# Side-chain changes in a nanobody against 3-hydroxyacyl-CoA dehydrogenase

The target is 3-hydroxyacyl-CoA dehydrogenase from Gammaproteobacteria.

Target sequence: MGAGIAEVAASHGHQVLLYDISAEALTRAIDGIHARLNSRVTRGKLTAETCERTLKRLIPVTDIHALAAANLVIEAASERLEVKKALFAQLAEVCPPQTLLTTNTSSISITAIAAEVKNPERVAGLHFFNPAPVMKLVEVVSGLATAAEVVEQLCELTLSWGKQPVRCHSTPGFIVNRVARPYYSEAWRALEEQVAAPEVIDAALRDGAGFPMGPLELTDLIGPGRQFCCHLFGV

Starting nanobody, numbered sequentially along the chain: EVQLVESGGGLVQPGGSLTLSCAASGFTVSDYPMAWYRQAPGKKRELVAFINTEGSTKYMDSVKGRFTISRDNAKNSVYLQMNSLRAEDTAVYYCAAFLSRTARTSWGQGTLVTVSS

A model of the two together, with the target as the first chain:
């Protein structure tokens, strides 16, 4: 569900355009985020001021043309290939060619989604684990057309959110599901036990990553006030 | 009631300058993201400039360095300063507000900019 992803992005200073055709679904998503943030304020884990600033960054929209302002789209709608293909064709038409188009799919081929998209090198998977605000692991999934620079930008961005990006290629069932599960299971237990200090945990887990810095495009995605889009589609 | 009223459009020669204004009522411009869009004849509406609630801006590539979006909170208005105008900048320009309470984008009626020698 895209509400958790939107919460993460807004908590890190991004302006988040939450898109859905249903205004009722957007209201429920924002109310759910509000309740979760308020629970953290009540427990002394978040200030009321920070909660209010985070909520103000969540902008519900039902007009897809508003997404032209986004630097990054994270699609978290239904796991139906034909729905995703239609939506990505629409997004490619609305958004400038440099806007990164990503999907939170766990199983659908990134290559198949990108097949009819203009500038398919900007299409990638960005797979979060539930619950997205808590789980550190993020799979950055490349399809056949995905540019290496796009993968680098997504890794840098998710690192800036206190996440642990892992690079994957789009295959049936994803490589992580087939090969890397034992490694991530141990890492996840350690991270969950120390959620109170995510910056310290992220530094310790990043040491071997060695991601090269991208030039100007990375600065366009990272930092407070950058516009992101999380798509919620009926669930 | 929410209203957006654009003004400042007109005829200008290539290389000239114009300032578009968007007067807002029914909400405070500093509380919501604001944008300028344009639509040339026979073309789809496209984003020109965007400003978020914290003052961060985004521009389409063809206008970067020539156009500047800004807010004046005292006048509850948003501006688009357009310099070094080109014939391809000819369009109807629309002010837009992304109001979180309605989930709908609010649009003005538009102001025509014509760049012609």
């Amino acid at each position: 569900m895209g509400a958790g992803i939107a919460e993460v992005a807004a908590s890190h200073g991004h302006q988040v355009l939450l898109y859905d055709i249903s205004a009722e679904a957007l209201t429920r998503a924002i109310d759910g985020i509000h309740a979760r943030l308020n629970s953290r304020v009540t427990r002394g884990k978040l200030t009321a001021e920070t909660c209010e600033r985070t909520l103000k960054r969540l902008i519900p929209v039902t007009d897809i043309h508003a997404l032209a302002a986004a630097n990054l789209v994270i699609e978290a709608a239904s796991e139906r290939l034909e729905v995703k293909k239609a939506l990505f064709a629409q997004l490619a038409e609305v958004c400038p060619p440099q806007t990164l188009l990503t999907t939170n799919t766990s199983s659908i081929s990134i290559t198949a989604i990108a097949a009819e998209v203009k500038n398919p090198e900007r299409v990638a998977g960005l797979h979060f684990f539930n619950p997205a605000p808590v789980m550190k692991l993020v799979e950055v999934v490349s399809g056949l057309a995905t540019a290496a620079e796009v993968v680098e930008q997504l890794c840098e961005l998710t690192l800036s959110w206190g996440k642990q990006p892992v690079r994957c290629h789009s295959t049936p069932g994803f490589i992580v599901n087939r090969v890397a599960r034992p490694y991530y299971s141990e890492a996840w237990r350690a991270l969950e036990e120390q959620v109170a200090a995510p910056e310290v945990i992220d530094a310790a887990l990043r040491d071997g990553a060695g991601f090269p810095m991208g030039p100007l495009e990375l600065t366009d995605l990272i930092g407070p006030g950058r516009q992101f889009c999380c798509h919620l589609f009926g669930v | 009631e929410v209203q957006l009223v654009e003004s400042g459009g007109g005829l200008v020669q290539p290389g000239g300058s114009l300032t578009l204004s968007c007067a807002a009522s029914g909400f405070t411009v500093s509380d919501y993201p604001m944008a300028w869009y344009r639509q040339a004849p026979g073309k789809k509406r496209e984003l020109v400039a965007f400003i978020n609630t914290e003052g961060s801006t985004k521009y389409m590539d063809s206008v970067k360095g020539r156009f500047t979006i800004s807010r004046d909170n005292a006048k509850n208005s948003v501006y688009l300063q357009m310099n070094s105008l080109r014939a391809e900048d000819t369009a109807v320009y629309y002010c837009a507000a992304f109001l979180s309470r309605t989930a709908r984008t609010s649009w003005g009626q538009g102001t025509l900019v014509t760049v012609s020698s």

Every structure and every shift in binding described here comes from a model's predictions, not from experiment.

## Candidate 1: T53N

Q: What happens when T53, in the binder's CDR2, becomes asparagine?

A: The candidate ranks about level with the start, which remains the best design so far. The model cannot place the starting nanobody reliably, and the new amide only grazes target Q15 and K56.

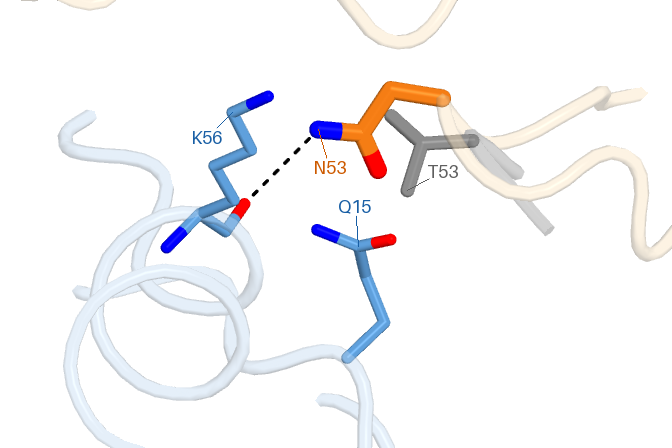
T53N beside target Q15 and K56, with the old side chain gray, the new one orange and target residues blue. The close-ups each come from a single predicted structure, whose polar contacts are dashed; the text goes by what most predictions agree on, which may be fewer bonds.

## Candidate 2: F50H

Q: How does histidine, a more polar ring, fare in place of CDR2's F50?

A: F50H is predicted to bind worse and is dropped. Neither version has a dependable pose, so contacts cannot explain the difference.

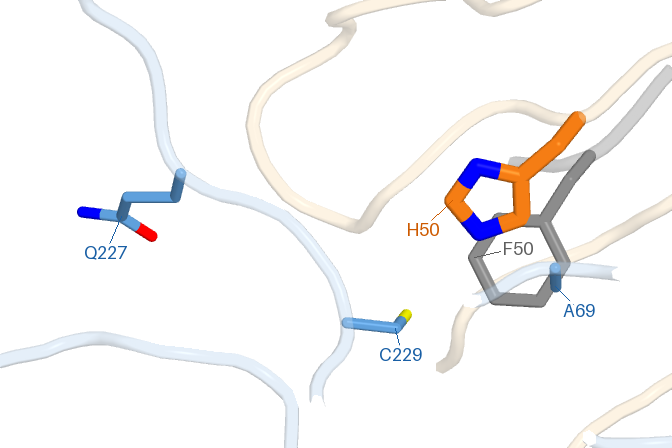
F50H with target A69, Q227 and C229.

## Candidate 3: T105V

Q: What does swapping a hydroxyl for a methyl do at T105 in CDR3?

A: T105V ranks higher and becomes the best design so far. Where the pose was uncertain, binder V105 now sits lightly against target D63 and A66. A nonpolar group may be easier to shield from water here, though such light contact explains little.

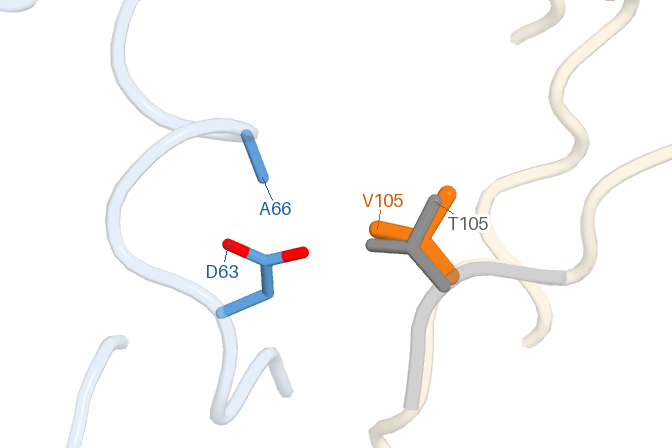
T105V with target D63 and A66.

## Candidate 4: F98I

Q: What if CDR3's F98 stays hydrophobic but becomes isoleucine?

A: By the model, this candidate is far less likely to bind, so F98 stays. The ring rests against target L17 and A66, and with isoleucine the nanobody has no reliable placement. A shorter, branched side chain probably cannot span that nonpolar patch.

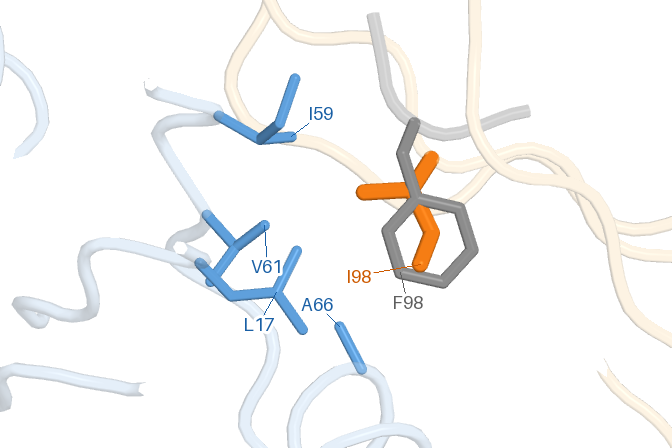
F98I with target L17, I59, V61 and A66.

## Candidate 5: S100R

Q: How does a long, positive arginine compare with S100 in CDR3?

A: S100R is predicted to boost binding and is carried forward with T105V. Serine touches only target P60. Arginine lies along target K56, I59 and P60 and hydrogen-bonds to the K56 backbone, which suggests that its reach and polar tip are useful.

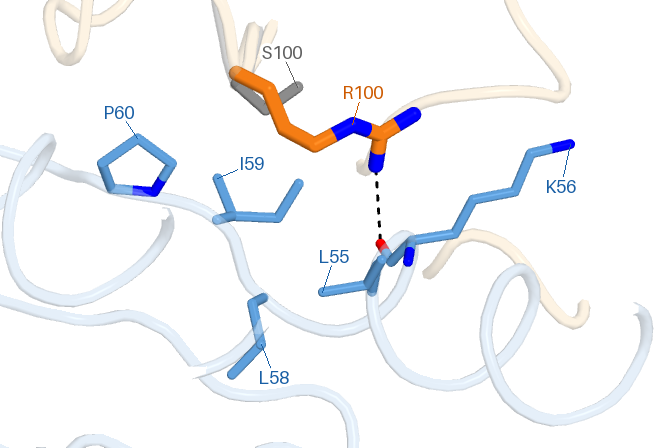
S100R with target K56, I59 and P60.

## Candidate 6: F50N

Q: What does a small amide do at position 50 of CDR2?

A: F50N ranks far lower and is set aside. Binder F50 leans on target A69, whereas asparagine leaves the pose uncertain. The likely cost is the loss of a broad hydrophobic face against that alanine.

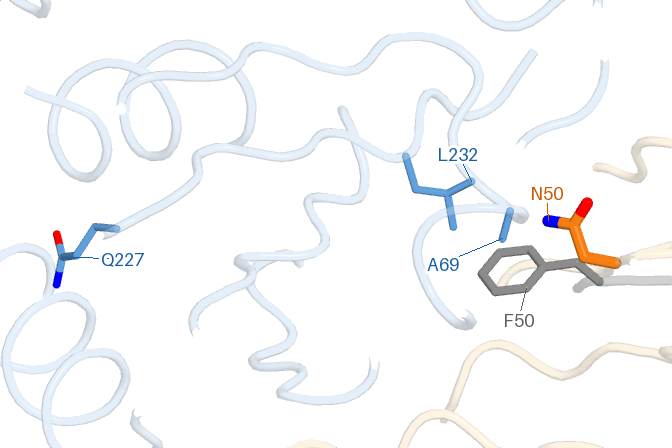
F50N with target A69, Q227 and L232.

## Candidate 7: N52L

Q: What follows when CDR2's N52 becomes leucine, similar in size but nonpolar?

A: Predicted binding is much worse, and N52 is retained. Asparagine sits against target Q15, while the leucine version cannot be placed with confidence. This spot may need a side chain that can form hydrogen bonds.

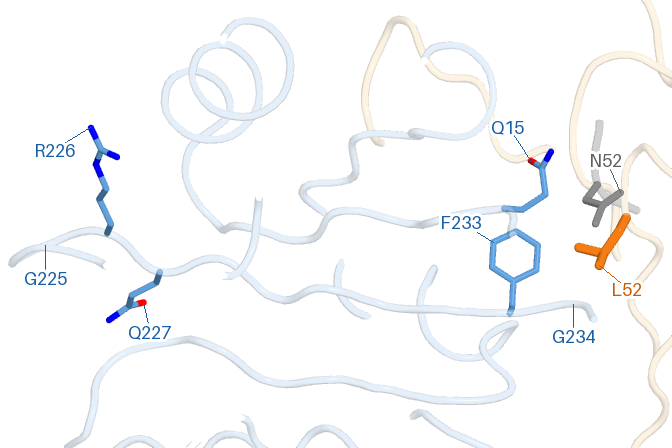
N52L with target Q15, G225 and Q227.

## Candidate 8: Y32D

Q: How does the design respond when Y32 in CDR1 becomes a small, acidic aspartate?

A: The model finds it more likely to bind, and Y32D joins T105V and S100R. Tyrosine only brushes target I59, and aspartate has no stable partner on the target.

Elsewhere, binder K58 gains a hydrogen bond to the backbone of target A68. Binder D31 loses its salt bridge to target K56, and binder P33 leaves target Q15. The benefit therefore seems indirect, perhaps a small adjustment in how the nanobody sits.

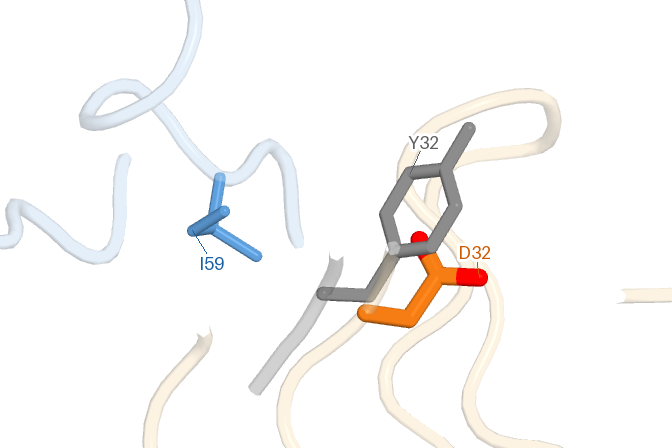
Y32D with target I59.

## Candidate 9: F98M

Q: How does flexible methionine compare with the ring of CDR3's F98?

A: Predicted binding is about unchanged, and the best design so far keeps F98. Methionine still meets target A66 but not L17, and binder K58 loses its bond to the target A68 backbone. Being longer and unbranched, methionine may fill the ring's space better than isoleucine does.

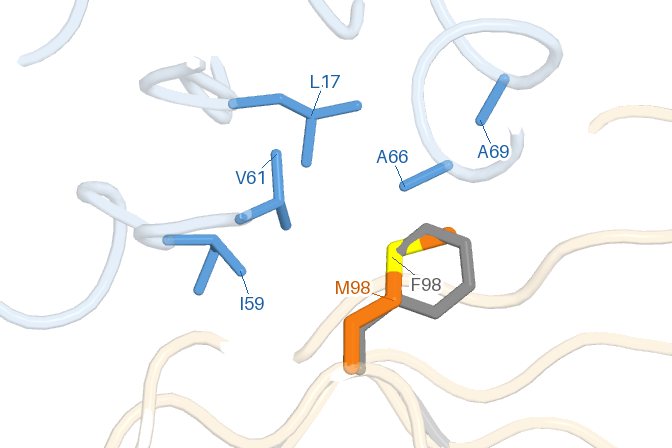
F98M with target L17, A66 and A69.

## Candidate 10: R100Q

Q: What if CDR3's R100 becomes glutamine, polar but neutral?

A: R100Q ranks lower, so arginine stays. In the best design so far, arginine's contacts are with target I59 and P60, and glutamine keeps both. Charge or length may matter, but the contacts do not show how.

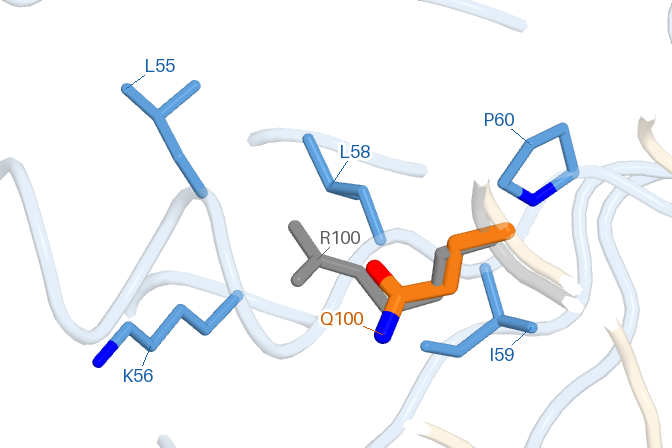
R100Q with target K56, I59 and P60.

## Candidate 11: P33T

Q: What comes of replacing P33 in CDR1 with threonine?

A: The change is predicted to diminish binding sharply and is not kept. Proline nestles against target I59, which threonine hardly reaches. In CDR3, F98 gains contact with target I59, and R100 bonds to the target L58 backbone.

CDR2, however, loses ground: binder F50 leaves target Q227, binder S56 leaves target G225, and binder T53 loses its hydrogen bond to target Q15. Proline's rigid ring may help hold the neighboring loops in register.

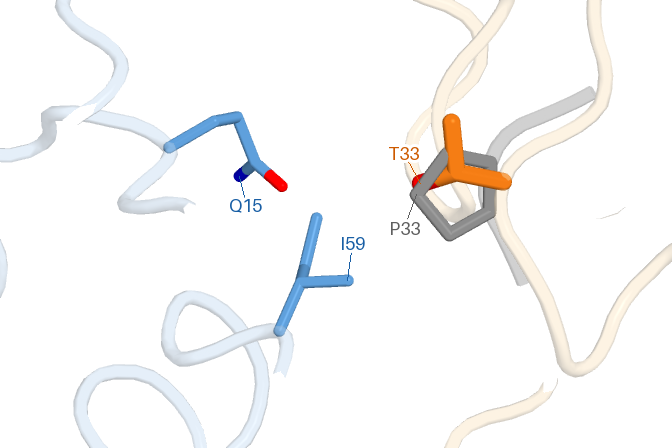
P33T with target Q15 and I59.

## Candidate 12: R100D

Q: What does reversing the charge do at position 100 of CDR3?

A: R100D is far less likely to bind, by the model, and is discarded. The short aspartate keeps target P60 but loses I59, and binder K58 no longer bonds to the target A68 backbone. Lost reach and reversed charge could both contribute.

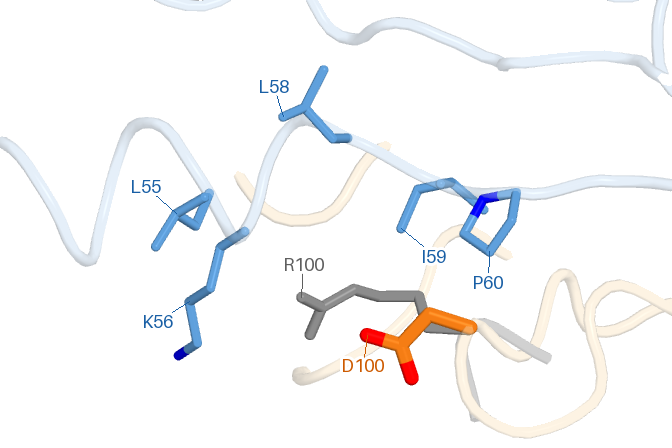
R100D with target K56, I59 and P60.

## Candidate 13: R100L

Q: Binder R100 lies against nonpolar target residues, so how does leucine do there?

A: It is predicted to bind worse, and arginine remains. Leucine keeps target I59 and P60, but the nanobody shifts. Its framework residue Y37 moves a hydrogen bond from the backbone of target H65 to that of A66, and settles against target A68 and A69. Binder L47 loses target A68, and binder F50 loses target A69. The cost may lie in this rearrangement.

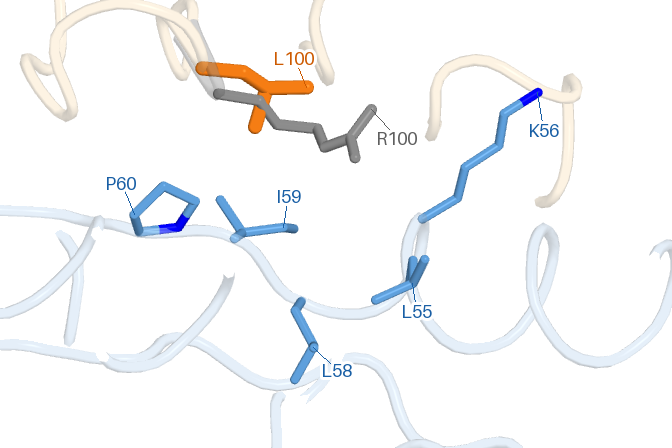
R100L with target K56, I59 and P60.

## Candidate 14: F50H

Q: With T105V, S100R and Y32D in place, what does histidine do at position 50 of CDR2?

A: Here F50H ranks far lower and is again rejected. Phenylalanine contacts target A69 and Q227, while histidine meets target D63 in a different pose. Together with F50N, this suggests that the position needs a large nonpolar side chain.

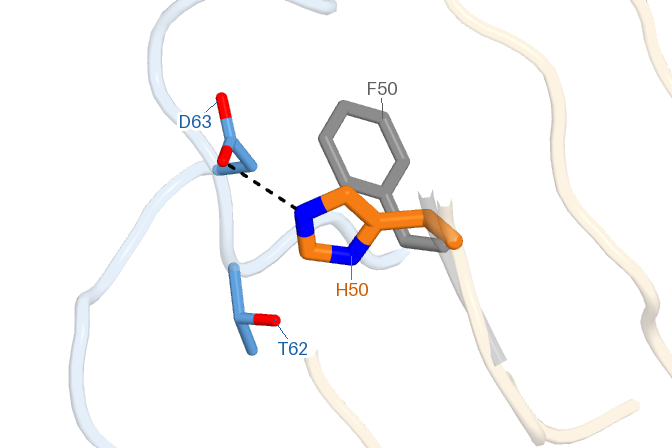
F50H with target T62 and D63, the old binder overlaid on the new pose.

## Candidate 15: E54N

Q: What happens when CDR2's acidic E54 becomes a shorter, neutral asparagine?

A: Predicted binding falls steeply, so E54 stays. Glutamate forms a salt bridge with target R57, while asparagine merely skims target Q15. Hydrogen bonds also disappear from binder T53 to target Q15, binder K58 to the target A68 backbone, and binder D61 to target Q98. The charge pair plausibly anchors this wider network.

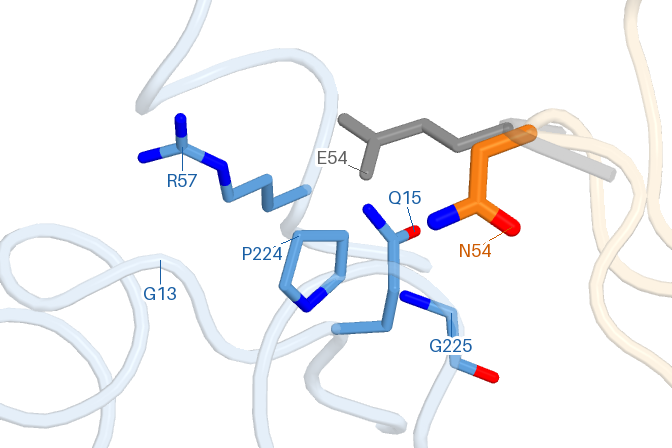
E54N with target Q15 and R57.

## Candidate 16: R100M

Q: How does methionine, long but uncharged, fare in place of CDR3's R100?

A: R100M is predicted to bind much worse and is not adopted. It still touches target I59 and P60, but the pose shifts as it does with leucine, with the same gains and losses at binder Y37, L47 and F50. Hydrophobic contact alone appears insufficient here. The contacts do not explain why methionine costs more than leucine.

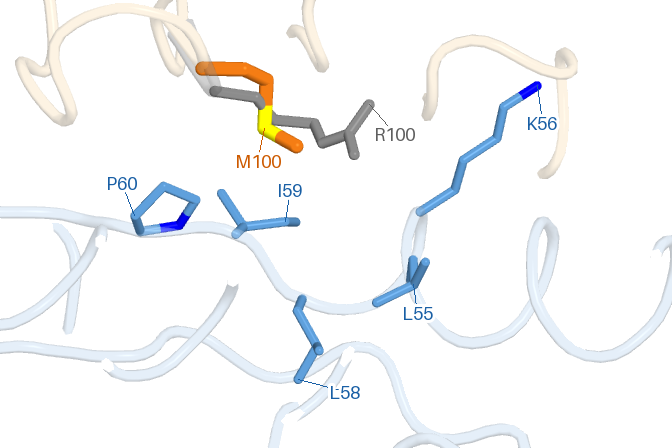
R100M with target K56, I59 and P60.

## The resulting design: Y32D, S100R and T105V

The best design overall is candidate 8, which carries these three changes. It ranks far higher than the start, and its interface is predicted with confidence.

Final sequence: EVQLVESGGGLVQPGGSLTLSCAASGFTVSDDPMAWYRQAPGKKRELVAFINTEGSTKYMDSVKGRFTISRDNAKNSVYLQMNSLRAEDTAVYYCAAFLRRTARVSWGQGTLVTVSS

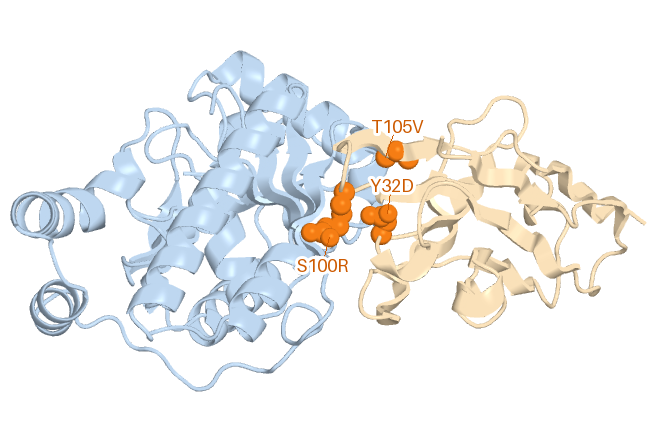
The whole final complex, with the target pale blue, the binder pale orange and the Y32D, S100R and T105V side chains as orange spheres.

## What this target wants from a binder

The predictions favor nonpolar side chains over the target's hydrophobic surface: binder P33 on target I59, binder F50 on target A69, and binder F98 on target L17 and A66. Methionine is tolerated at binder position 98. The framework contributes too, with Y37 on target H65 and L47 on target A68 and A69.

In CDR2 they also favor polar partners: an acid at 54 for target R57, N52 and T53 beside target Q15, and K58 bonding to the target backbone from A68 to A70. In CDR3, arginine outranks every alternative tried at 100, and valine outranks threonine at 105. In CDR1, aspartate is preferred to tyrosine at 32, apparently for indirect reasons.

The binder changes to avoid, by the model, are histidine or asparagine at 50, leucine at 52, asparagine at 54, threonine at 33, isoleucine at 98, and a neutral or acidic replacement for R100.